# A nanobody against a bacterial DUF3820 family protein: substitutions across the interface

## The covered surface and the starting design

The binder covers a largely helical, greasy surface of its target, a DUF3820 family protein from bacteria. Leucines dominate this surface, with charged and polar residues around them. The binder is a nanobody, and both chains are numbered sequentially from their first residue, not by an antibody scheme.

Target sequence: MQENGLNPQLLKDLVKMQMPFGKYKGRILCDLPVSYLEWFDAKGYPDGKLGMLLQTMHVIKINGLEDLLKPLKR

Starting binder sequence: EVQLVESGGGLVQPGGSLRLSCAASDYLSSGSTMGWYRQAPGKGREFVAAINWGGNTDYADSVKGRFTISRDNSKNTVYLQMNSLRAEDTAVYYCAALDVSPGVGTYWGQGTQVTVSS

In the starting design, Leu98 of the binder's CDR3 sat among target residues Ile60, Leu65, Leu68 and Leu69. Val100 packed against Leu10 and Leu11, and Val104 against Thr56, Val59 and Ile60. From CDR2, Ala50, Asn52 and Asp58 covered the target's Leu68, Lys70, Pro71 and Leu72, while the backbone of Thr57 hydrogen-bonded to Arg74. Framework residues Tyr37, Phe47 and Trp108 lined the side near Leu65, Asp67 and Lys70.

All structures were computed, and every change in binding reflects how a structure prediction model scored that variant's interface; nothing was measured. Each candidate was compared with the reference, the best design up to that point.

## Pro102→Trp

The first candidate changed Pro102, in CDR3, which had no steady contact with the target. The Pro102→Trp substitution was predicted to leave the nanobody a stronger binder, and it became the reference. The new Trp102 only grazed the target's Asn4, and Leu98 lost its packing on Leu65 and Leu69. Tryptophan offers a large aromatic surface, but these sparse contacts do not explain the gain.

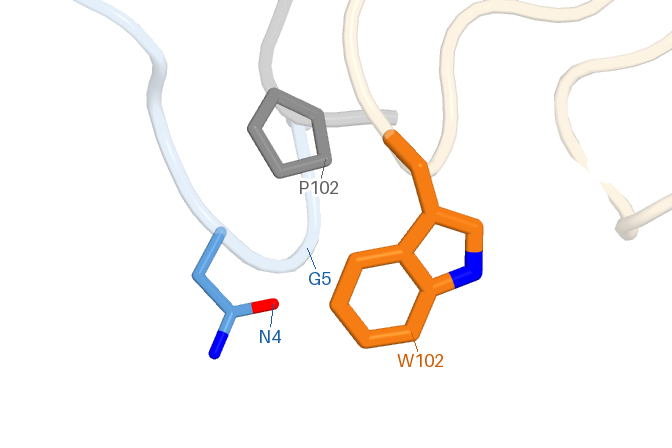
Pro102→Trp in close-up, with the old side chain in gray, the new one in orange and target residues Asn4 and Gly5 in blue. These views use one predicted model apiece and draw its polar contacts as dashes; the description keeps to bonds found in a majority of the models.

## Thr33→Leu

Thr33, in CDR1, packed on the target's Leu68. With Thr33→Leu swapped in, the nanobody ended up a stronger binder by prediction, and the substitution was carried forward. Leu33 reached Leu11, Leu68, Leu69 and Leu72, although Tyr37 lost contact with Leu65 and Leu98 with Leu68. The likely reason is that a larger, fully nonpolar side chain suits this leucine cluster better than a small polar one.

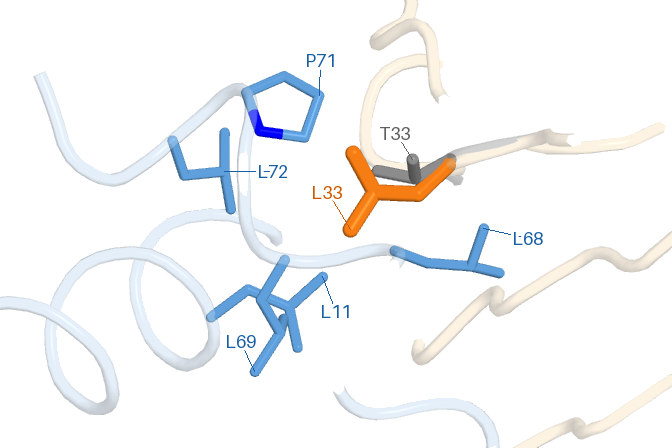
Thr33→Leu in close-up, with target residues Leu11, Leu68, Leu69, Pro71 and Leu72.

## Asn52→Ile

Asn52, in CDR2, made light contact with the target's Pro71 and Leu72. Predicted binding after Asn52→Ile was on par with that of the reference, which stayed in place. Ile52 packed more firmly on the same two residues. The added nonpolar contact brought no predicted benefit, perhaps because asparagine was already well tolerated there.

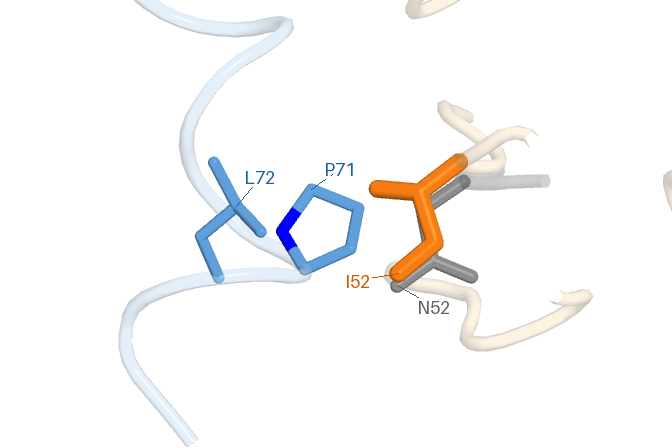
Asn52→Ile in close-up, with target residues Pro71 and Leu72.

## Gly31→Ser

Gly31, in CDR1, lightly touched the target's Pro8 and Leu11. With Gly31→Ser, the nanobody's affinity for the target was expected to hold steady, and the reference was kept. Ser31 packed on Pro8 and no longer touched Leu11. Serine is small, which probably let it fit without disturbing its surroundings, but also gave it little to add.

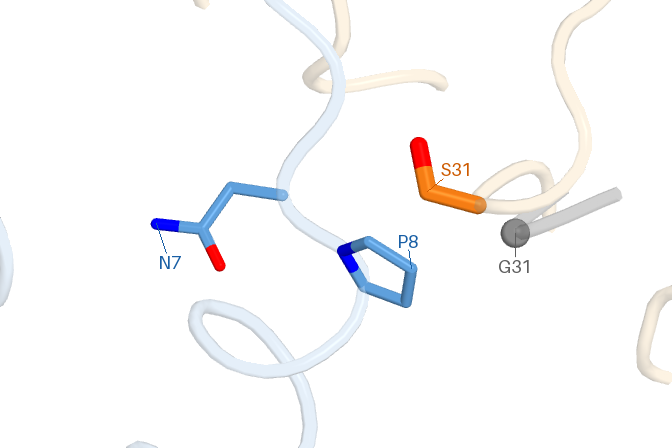
Gly31→Ser in close-up, with target residues Asn7 and Pro8.

## Gly35→Asn

Gly35, at the end of CDR1, came close to the target's Leu68 with only slight contact. Model output for Gly35→Asn was severely impaired binding to the target, and the substitution was dropped. No reliable pose emerged, so there were no new contacts to interpret. A plausible reason is size: glycine has no side chain, and asparagine would put a polar one beside a leucine.

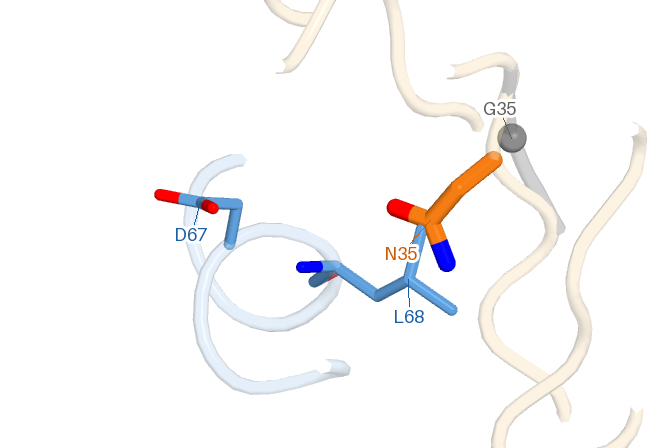
Gly35→Asn laid onto the earlier design's pose, with target residues Asp67 and Leu68.

## Asn56→Phe/Ser101→His/Gly103→Ser/Val104→Ser

This candidate combined one CDR2 substitution with three in CDR3. Asn56 had lightly touched the target's Pro71, Ser101 had brushed Gly5 and Leu6, and Gly103 had brushed Leu6. Val104 had packed on Thr56 and Val59. Together the four substitutions were predicted to leave the nanobody a far weaker binder, and the reference was unchanged. The model could not place the variant with confidence. Exchanging nonpolar Val104 for polar serine may have contributed, but the combination does not show which substitution did the damage.

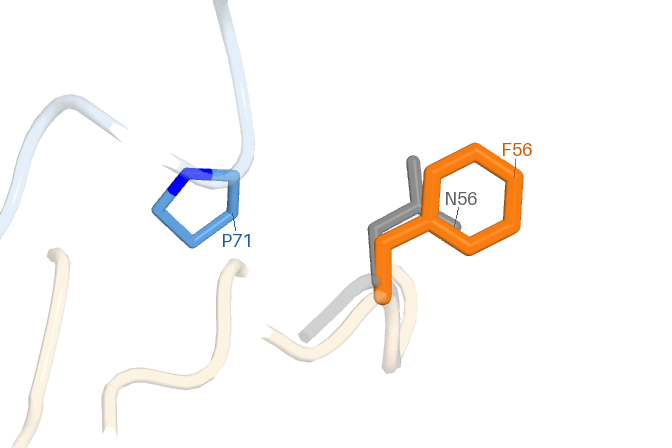
Asn56→Phe, from the four-substitution candidate, laid onto the earlier design's pose, with target residue Pro71.

## Tyr107→Arg

Tyr107, near the end of CDR3, made slight contact with the target's Leu65. With Tyr107→Arg swapped in, the nanobody was predicted to end up a much weaker binder, so the tyrosine was retained. Arg107 held no steady contact with the target, while Tyr37 regained packing on Leu65. The drop probably reflects the loss of an aromatic side chain in favor of a charged one, though the small change in contacts does not account for its size.

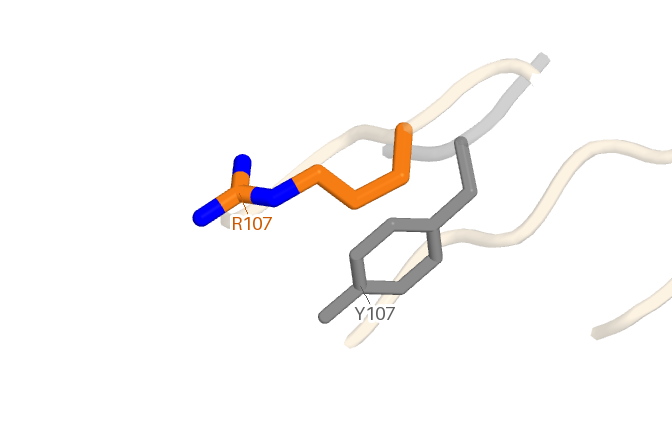
Tyr107→Arg in close-up, with no target residue near enough to be drawn.

## Leu98→Met

Leu98, in CDR3, packed on the target's Ile60. Predicted binding after Leu98→Met was far worse than that of the reference, and the substitution was not kept. Yet Met98 packed on Ile60, Leu65, Leu68 and Leu69, a wider set of contacts than leucine had made. The contacts therefore do not explain the loss. Methionine is also nonpolar, so the difference may lie in its longer, more flexible shape.

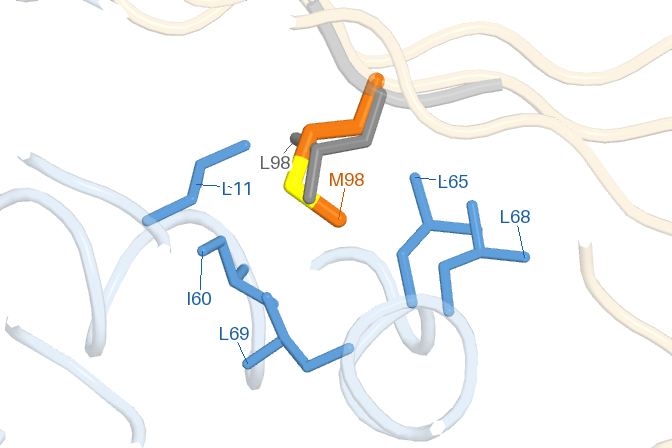
Leu98→Met in close-up, with target residues Leu11, Ile60, Leu65, Leu68 and Leu69.

## Ala50→Lys/Thr57→Met/Asp58→Tyr/Val100→Met

Three of these four substitutions fell in CDR2 and one in CDR3. Ala50 had packed on the target's Leu68 and Pro71, Thr57 had lightly touched Pro71, Asp58 had covered Lys70 and Pro71, and Val100 had packed on Leu6 and Leu11. With all four in place, affinity for the target was expected to fall sharply, and the reference stood. No trustworthy pose was obtained. Placing a charged lysine where small Ala50 met nonpolar residues is one possible cause, but no single substitution can be blamed.

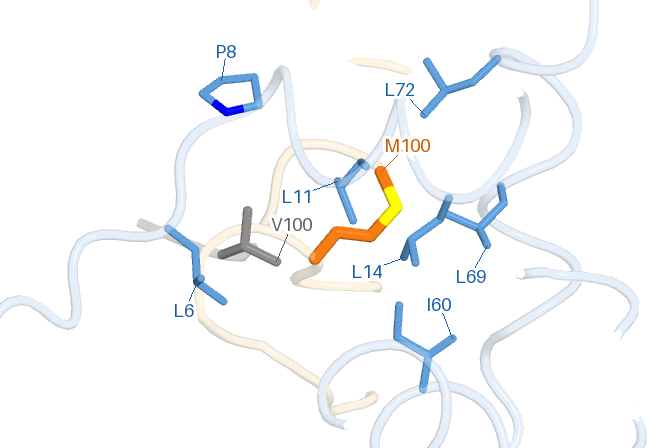
Val100→Met, from the four-substitution candidate, laid onto the earlier design's pose, with target residues Leu6, Pro8, Leu11, Leu14, Ile60, Leu69 and Leu72.

## Asp58→Asn

Asp58, in CDR2, packed on the target's Lys70 and Pro71. Model output for Asp58→Asn was essentially unaltered binding to the target, and the aspartate stayed in the reference. Asn58 packed on the same two residues. The two side chains are nearly the same size, which probably preserved the packing, and the negative charge did not appear essential.

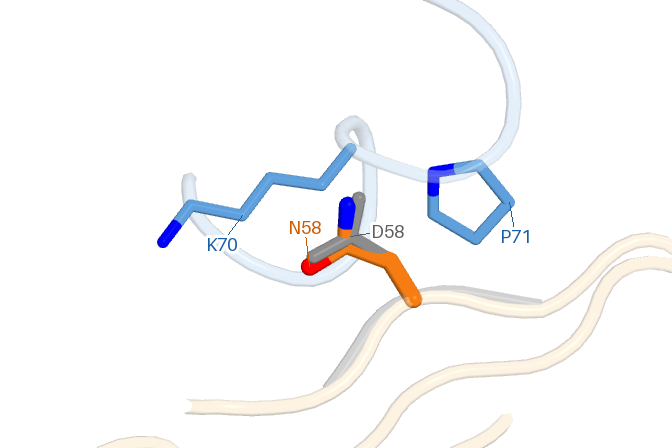
Asp58→Asn in close-up, with target residues Lys70 and Pro71.

## Ile51→Pro

Ile51, in CDR2, made only marginal contact with the target's Pro71. Ile51→Pro was predicted to leave the nanobody an equally good binder, so it was not adopted. Pro51 touched Pro71 just as lightly. Nearby, the Asn52 side chain gained a hydrogen bond to the backbone of Pro71 and packed on that residue, and Trp53 packed on Pro8, while Ala50 lost Leu68. These gains and losses may have offset one another.

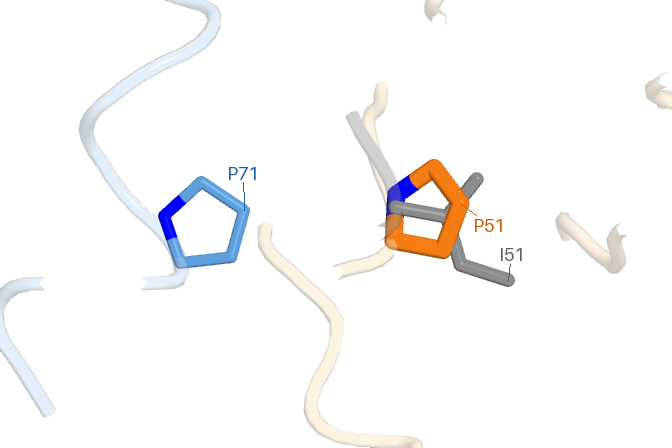
Ile51→Pro in close-up, with target residue Pro71.

## Thr57→Val

The side chain of Thr57, in CDR2, lightly touched the target's Pro71. With Thr57→Val swapped in, the nanobody was predicted to bind just like the reference, which was retained. Val57 made the same slight contact. Threonine and valine are similar in size, and the side chain had little contact to lose, which probably explains the neutral result.

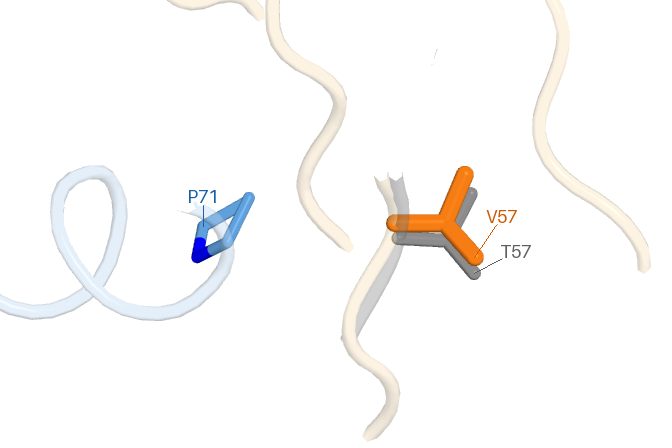
Thr57→Val in close-up, with target residue Pro71.

## Val100→Arg

Val100, in CDR3, packed on the target's Leu6 and Leu11. Predicted binding after Val100→Arg was worse than that of the reference, and the valine was kept. Arg100 packed on Leu10 and Leu11. Leu98 gained Leu65 and Leu68, and Tyr37 gained Leu65, but Leu33 lost Leu11. The likely penalty was a positive charge placed against a leucine-rich surface, which the extra packing elsewhere did not offset.

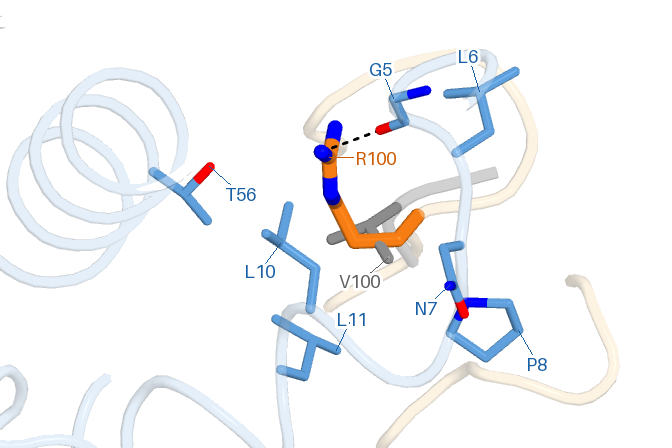
Val100→Arg in close-up, with target residues Gly5, Leu6, Asn7, Pro8, Leu10, Leu11 and Thr56.

## Asn52→Val

This candidate returned to Asn52, still in light contact with the target's Pro71 and Leu72. With Asn52→Val, affinity for the target was expected to hold steady, and asparagine remained in the reference. Val52 packed on both residues, and Tyr37 gained Leu65. As with isoleucine, a nonpolar side chain fitted here without a predicted advantage.

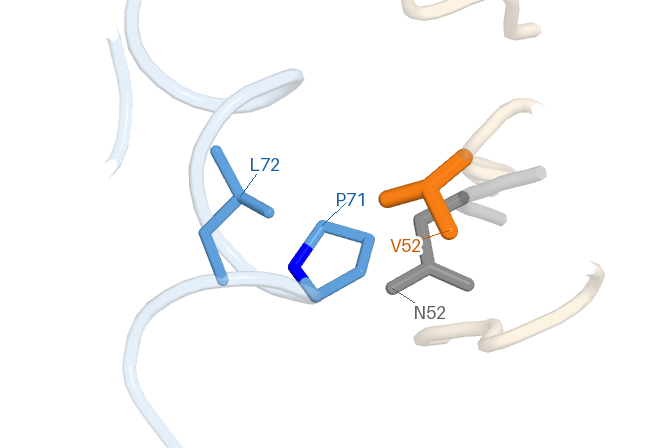
Asn52→Val in close-up, with target residues Pro71 and Leu72.

## Ser101→Gly

Ser101, in CDR3, brushed the target's Gly5 and Leu6. Model output for Ser101→Gly was improved binding to the target, and the substitution entered the reference. Gly101 formed a backbone-to-backbone hydrogen bond with Leu6. Leu98 gained Leu69 and Val100 gained Pro8, while Leu33 lost Leu11. Removing the small polar side chain may have let the loop settle more favorably.

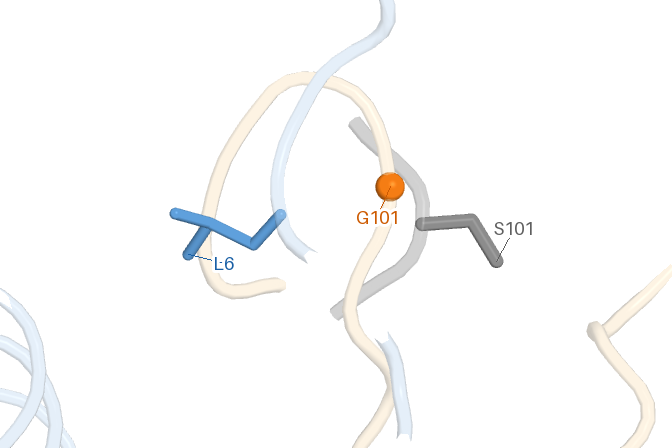
Ser101→Gly in close-up, with target residue Leu6.

## Asn52→Asp

Asn52 again began with light contact to the target's Pro71 and Leu72. Asn52→Asp was predicted to leave the nanobody an equally good binder, and the reference did not change. Asp52 packed on Leu72, and Leu33 regained Leu11. Against that, Leu98 lost Leu69, Val100 lost Pro8 and Gly101 lost its hydrogen bond with Leu6. Position 52 had now accepted nonpolar, polar and charged side chains, which suggests that its chemistry mattered little on its own.

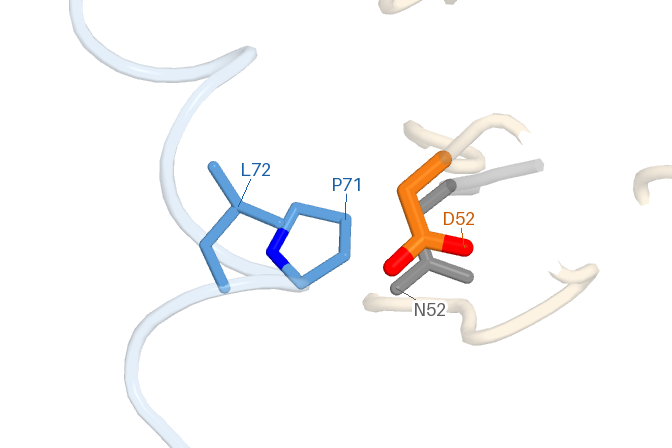
Asn52→Asp in close-up, with target residues Pro71 and Leu72.

## Leu98→Tyr

In the reference, Leu98 packed on the target's Leu11, Ile60 and Leu69. With Leu98→Tyr swapped in, the nanobody was predicted to end up a far weaker binder, and leucine was retained. No dependable pose was found. Tyrosine is bulkier than leucine and carries a polar group, so it probably fitted poorly among these nonpolar residues. Together with the methionine result, this suggests that the position depends on leucine's particular shape.

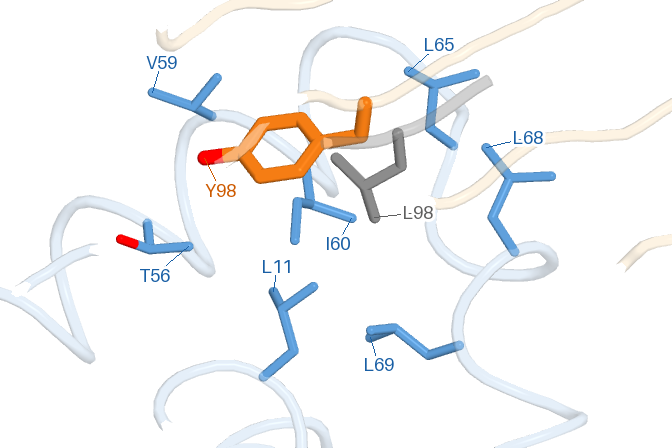
Leu98→Tyr laid over its surroundings, with target residues Leu11, Thr56, Val59, Ile60, Leu65, Leu68 and Leu69.

## Met34→Leu/Asn52→Asp/Asn56→Val/Tyr107→Trp

Here Met34 of CDR1 lightly touched the target's Leu68, Asn52 and Asn56 of CDR2 lightly touched Pro71, with Asn52 also reaching Leu72, and Tyr107 of CDR3 grazed Leu65. Predicted binding after the four substitutions was better than that of the reference, and all four were carried forward. Asp52 packed on Pro71 and Leu72, and Val56 on Pro71. Leu34 and Trp107 kept their predecessors' slight contacts. Trp53 gained Pro8 and Leu11, and Leu33 gained Leu11, while Leu98 lost Leu69, Val100 lost Pro8 and Gly101 lost its hydrogen bond with Leu6. Extra nonpolar packing may have helped. Asn52→Asp had been neutral alone, so the gain probably needed the other substitutions, but their shares cannot be separated.

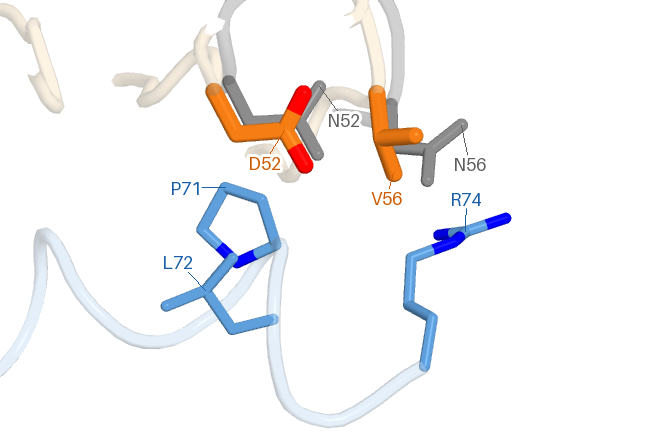
Asn52→Asp and Asn56→Val, from the four-substitution candidate, with target residues Pro71, Leu72 and Arg74.

## Asp58→Glu

Asp58 packed on the target's Lys70 and Pro71 and formed a salt bridge with Arg74. With Asp58→Glu, affinity for the target was expected to hold steady, and aspartate stayed in place. Glu58 kept both the packing and the salt bridge, although the backbone of Thr57 lost its hydrogen bond to Arg74. The shared negative charge probably explains why the two acids performed alike.

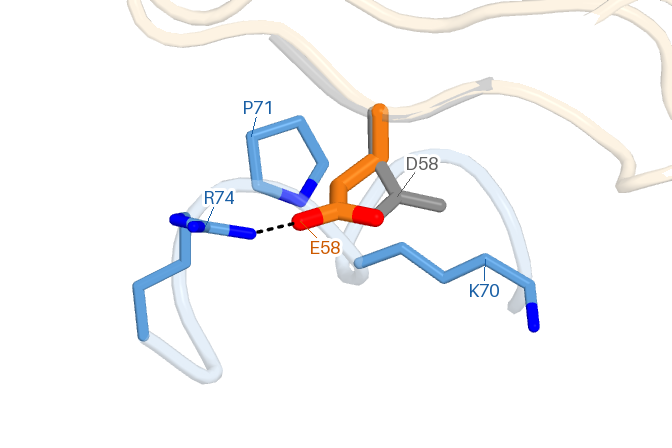
Asp58→Glu in close-up, with target residues Lys70, Pro71 and Arg74.

## The overall best design

The best design was the reference that carried Pro102→Trp, Thr33→Leu, Ser101→Gly and the later group Met34→Leu/Asn52→Asp/Asn56→Val/Tyr107→Trp. It was predicted to bind far better than the starting design, with a confidently modelled interface, but whether it truly binds is unknown.

Final binder sequence: EVQLVESGGGLVQPGGSLRLSCAASDYLSSGSLLGWYRQAPGKGREFVAAIDWGGVTDYADSVKGRFTISRDNSKNTVYLQMNSLRAEDTAVYYCAALDVGWGVGTWWGQGTQVTVSS

In this model, Trp53 packed on the target's Pro8, Leu11, Lys12 and Leu72, and Trp102 packed on Glu3.

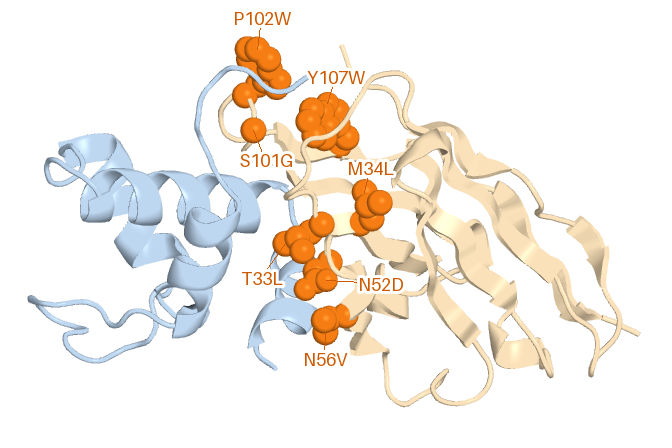
The whole final complex, with the target in pale blue, the binder in pale orange and the side chains that differ from the start shown as orange spheres.

## What this target favors in a binder

The predictions favored a nonpolar core against the target's leucine-rich surface. Leucine at position 33 improved on threonine, and leucine at position 98 outperformed both methionine and tyrosine by a wide margin, so shape appeared to matter there as well as greasiness. Valine at position 100 was preferred to arginine, which argues against a positive charge at that spot.

Small residues also had their place. Glycine was favored over serine at position 101 and strongly over asparagine at position 35, whereas position 31 accepted either glycine or serine. At position 107, arginine was strongly disfavored. Tryptophan appeared there only within a successful group, so an aromatic residue is a reasonable but unproven preference. Tryptophan at position 102 helped for reasons the contacts left unclear.

The CDR2 edge near Pro71, Leu72 and Arg74 was more forgiving. Position 52 accepted asparagine, isoleucine, valine or aspartate, position 57 accepted threonine or valine, and position 58 worked equally well with aspartate, asparagine or glutamate. A salt bridge to Arg74 was thus compatible with good predicted binding but not shown to be necessary. Valine at position 56 came only with other substitutions, so its own value remains open.

Tyr37, Phe47 and Trp108 lined the interface but were never varied, so the predictions offer no comparison for them. The clearest cautions were to avoid adding bulk at position 35, replacing Leu98, or placing arginine at positions 100 or 107. More contacts alone were a poor guide: methionine at position 98 touched more of the target and was still predicted to bind far worse.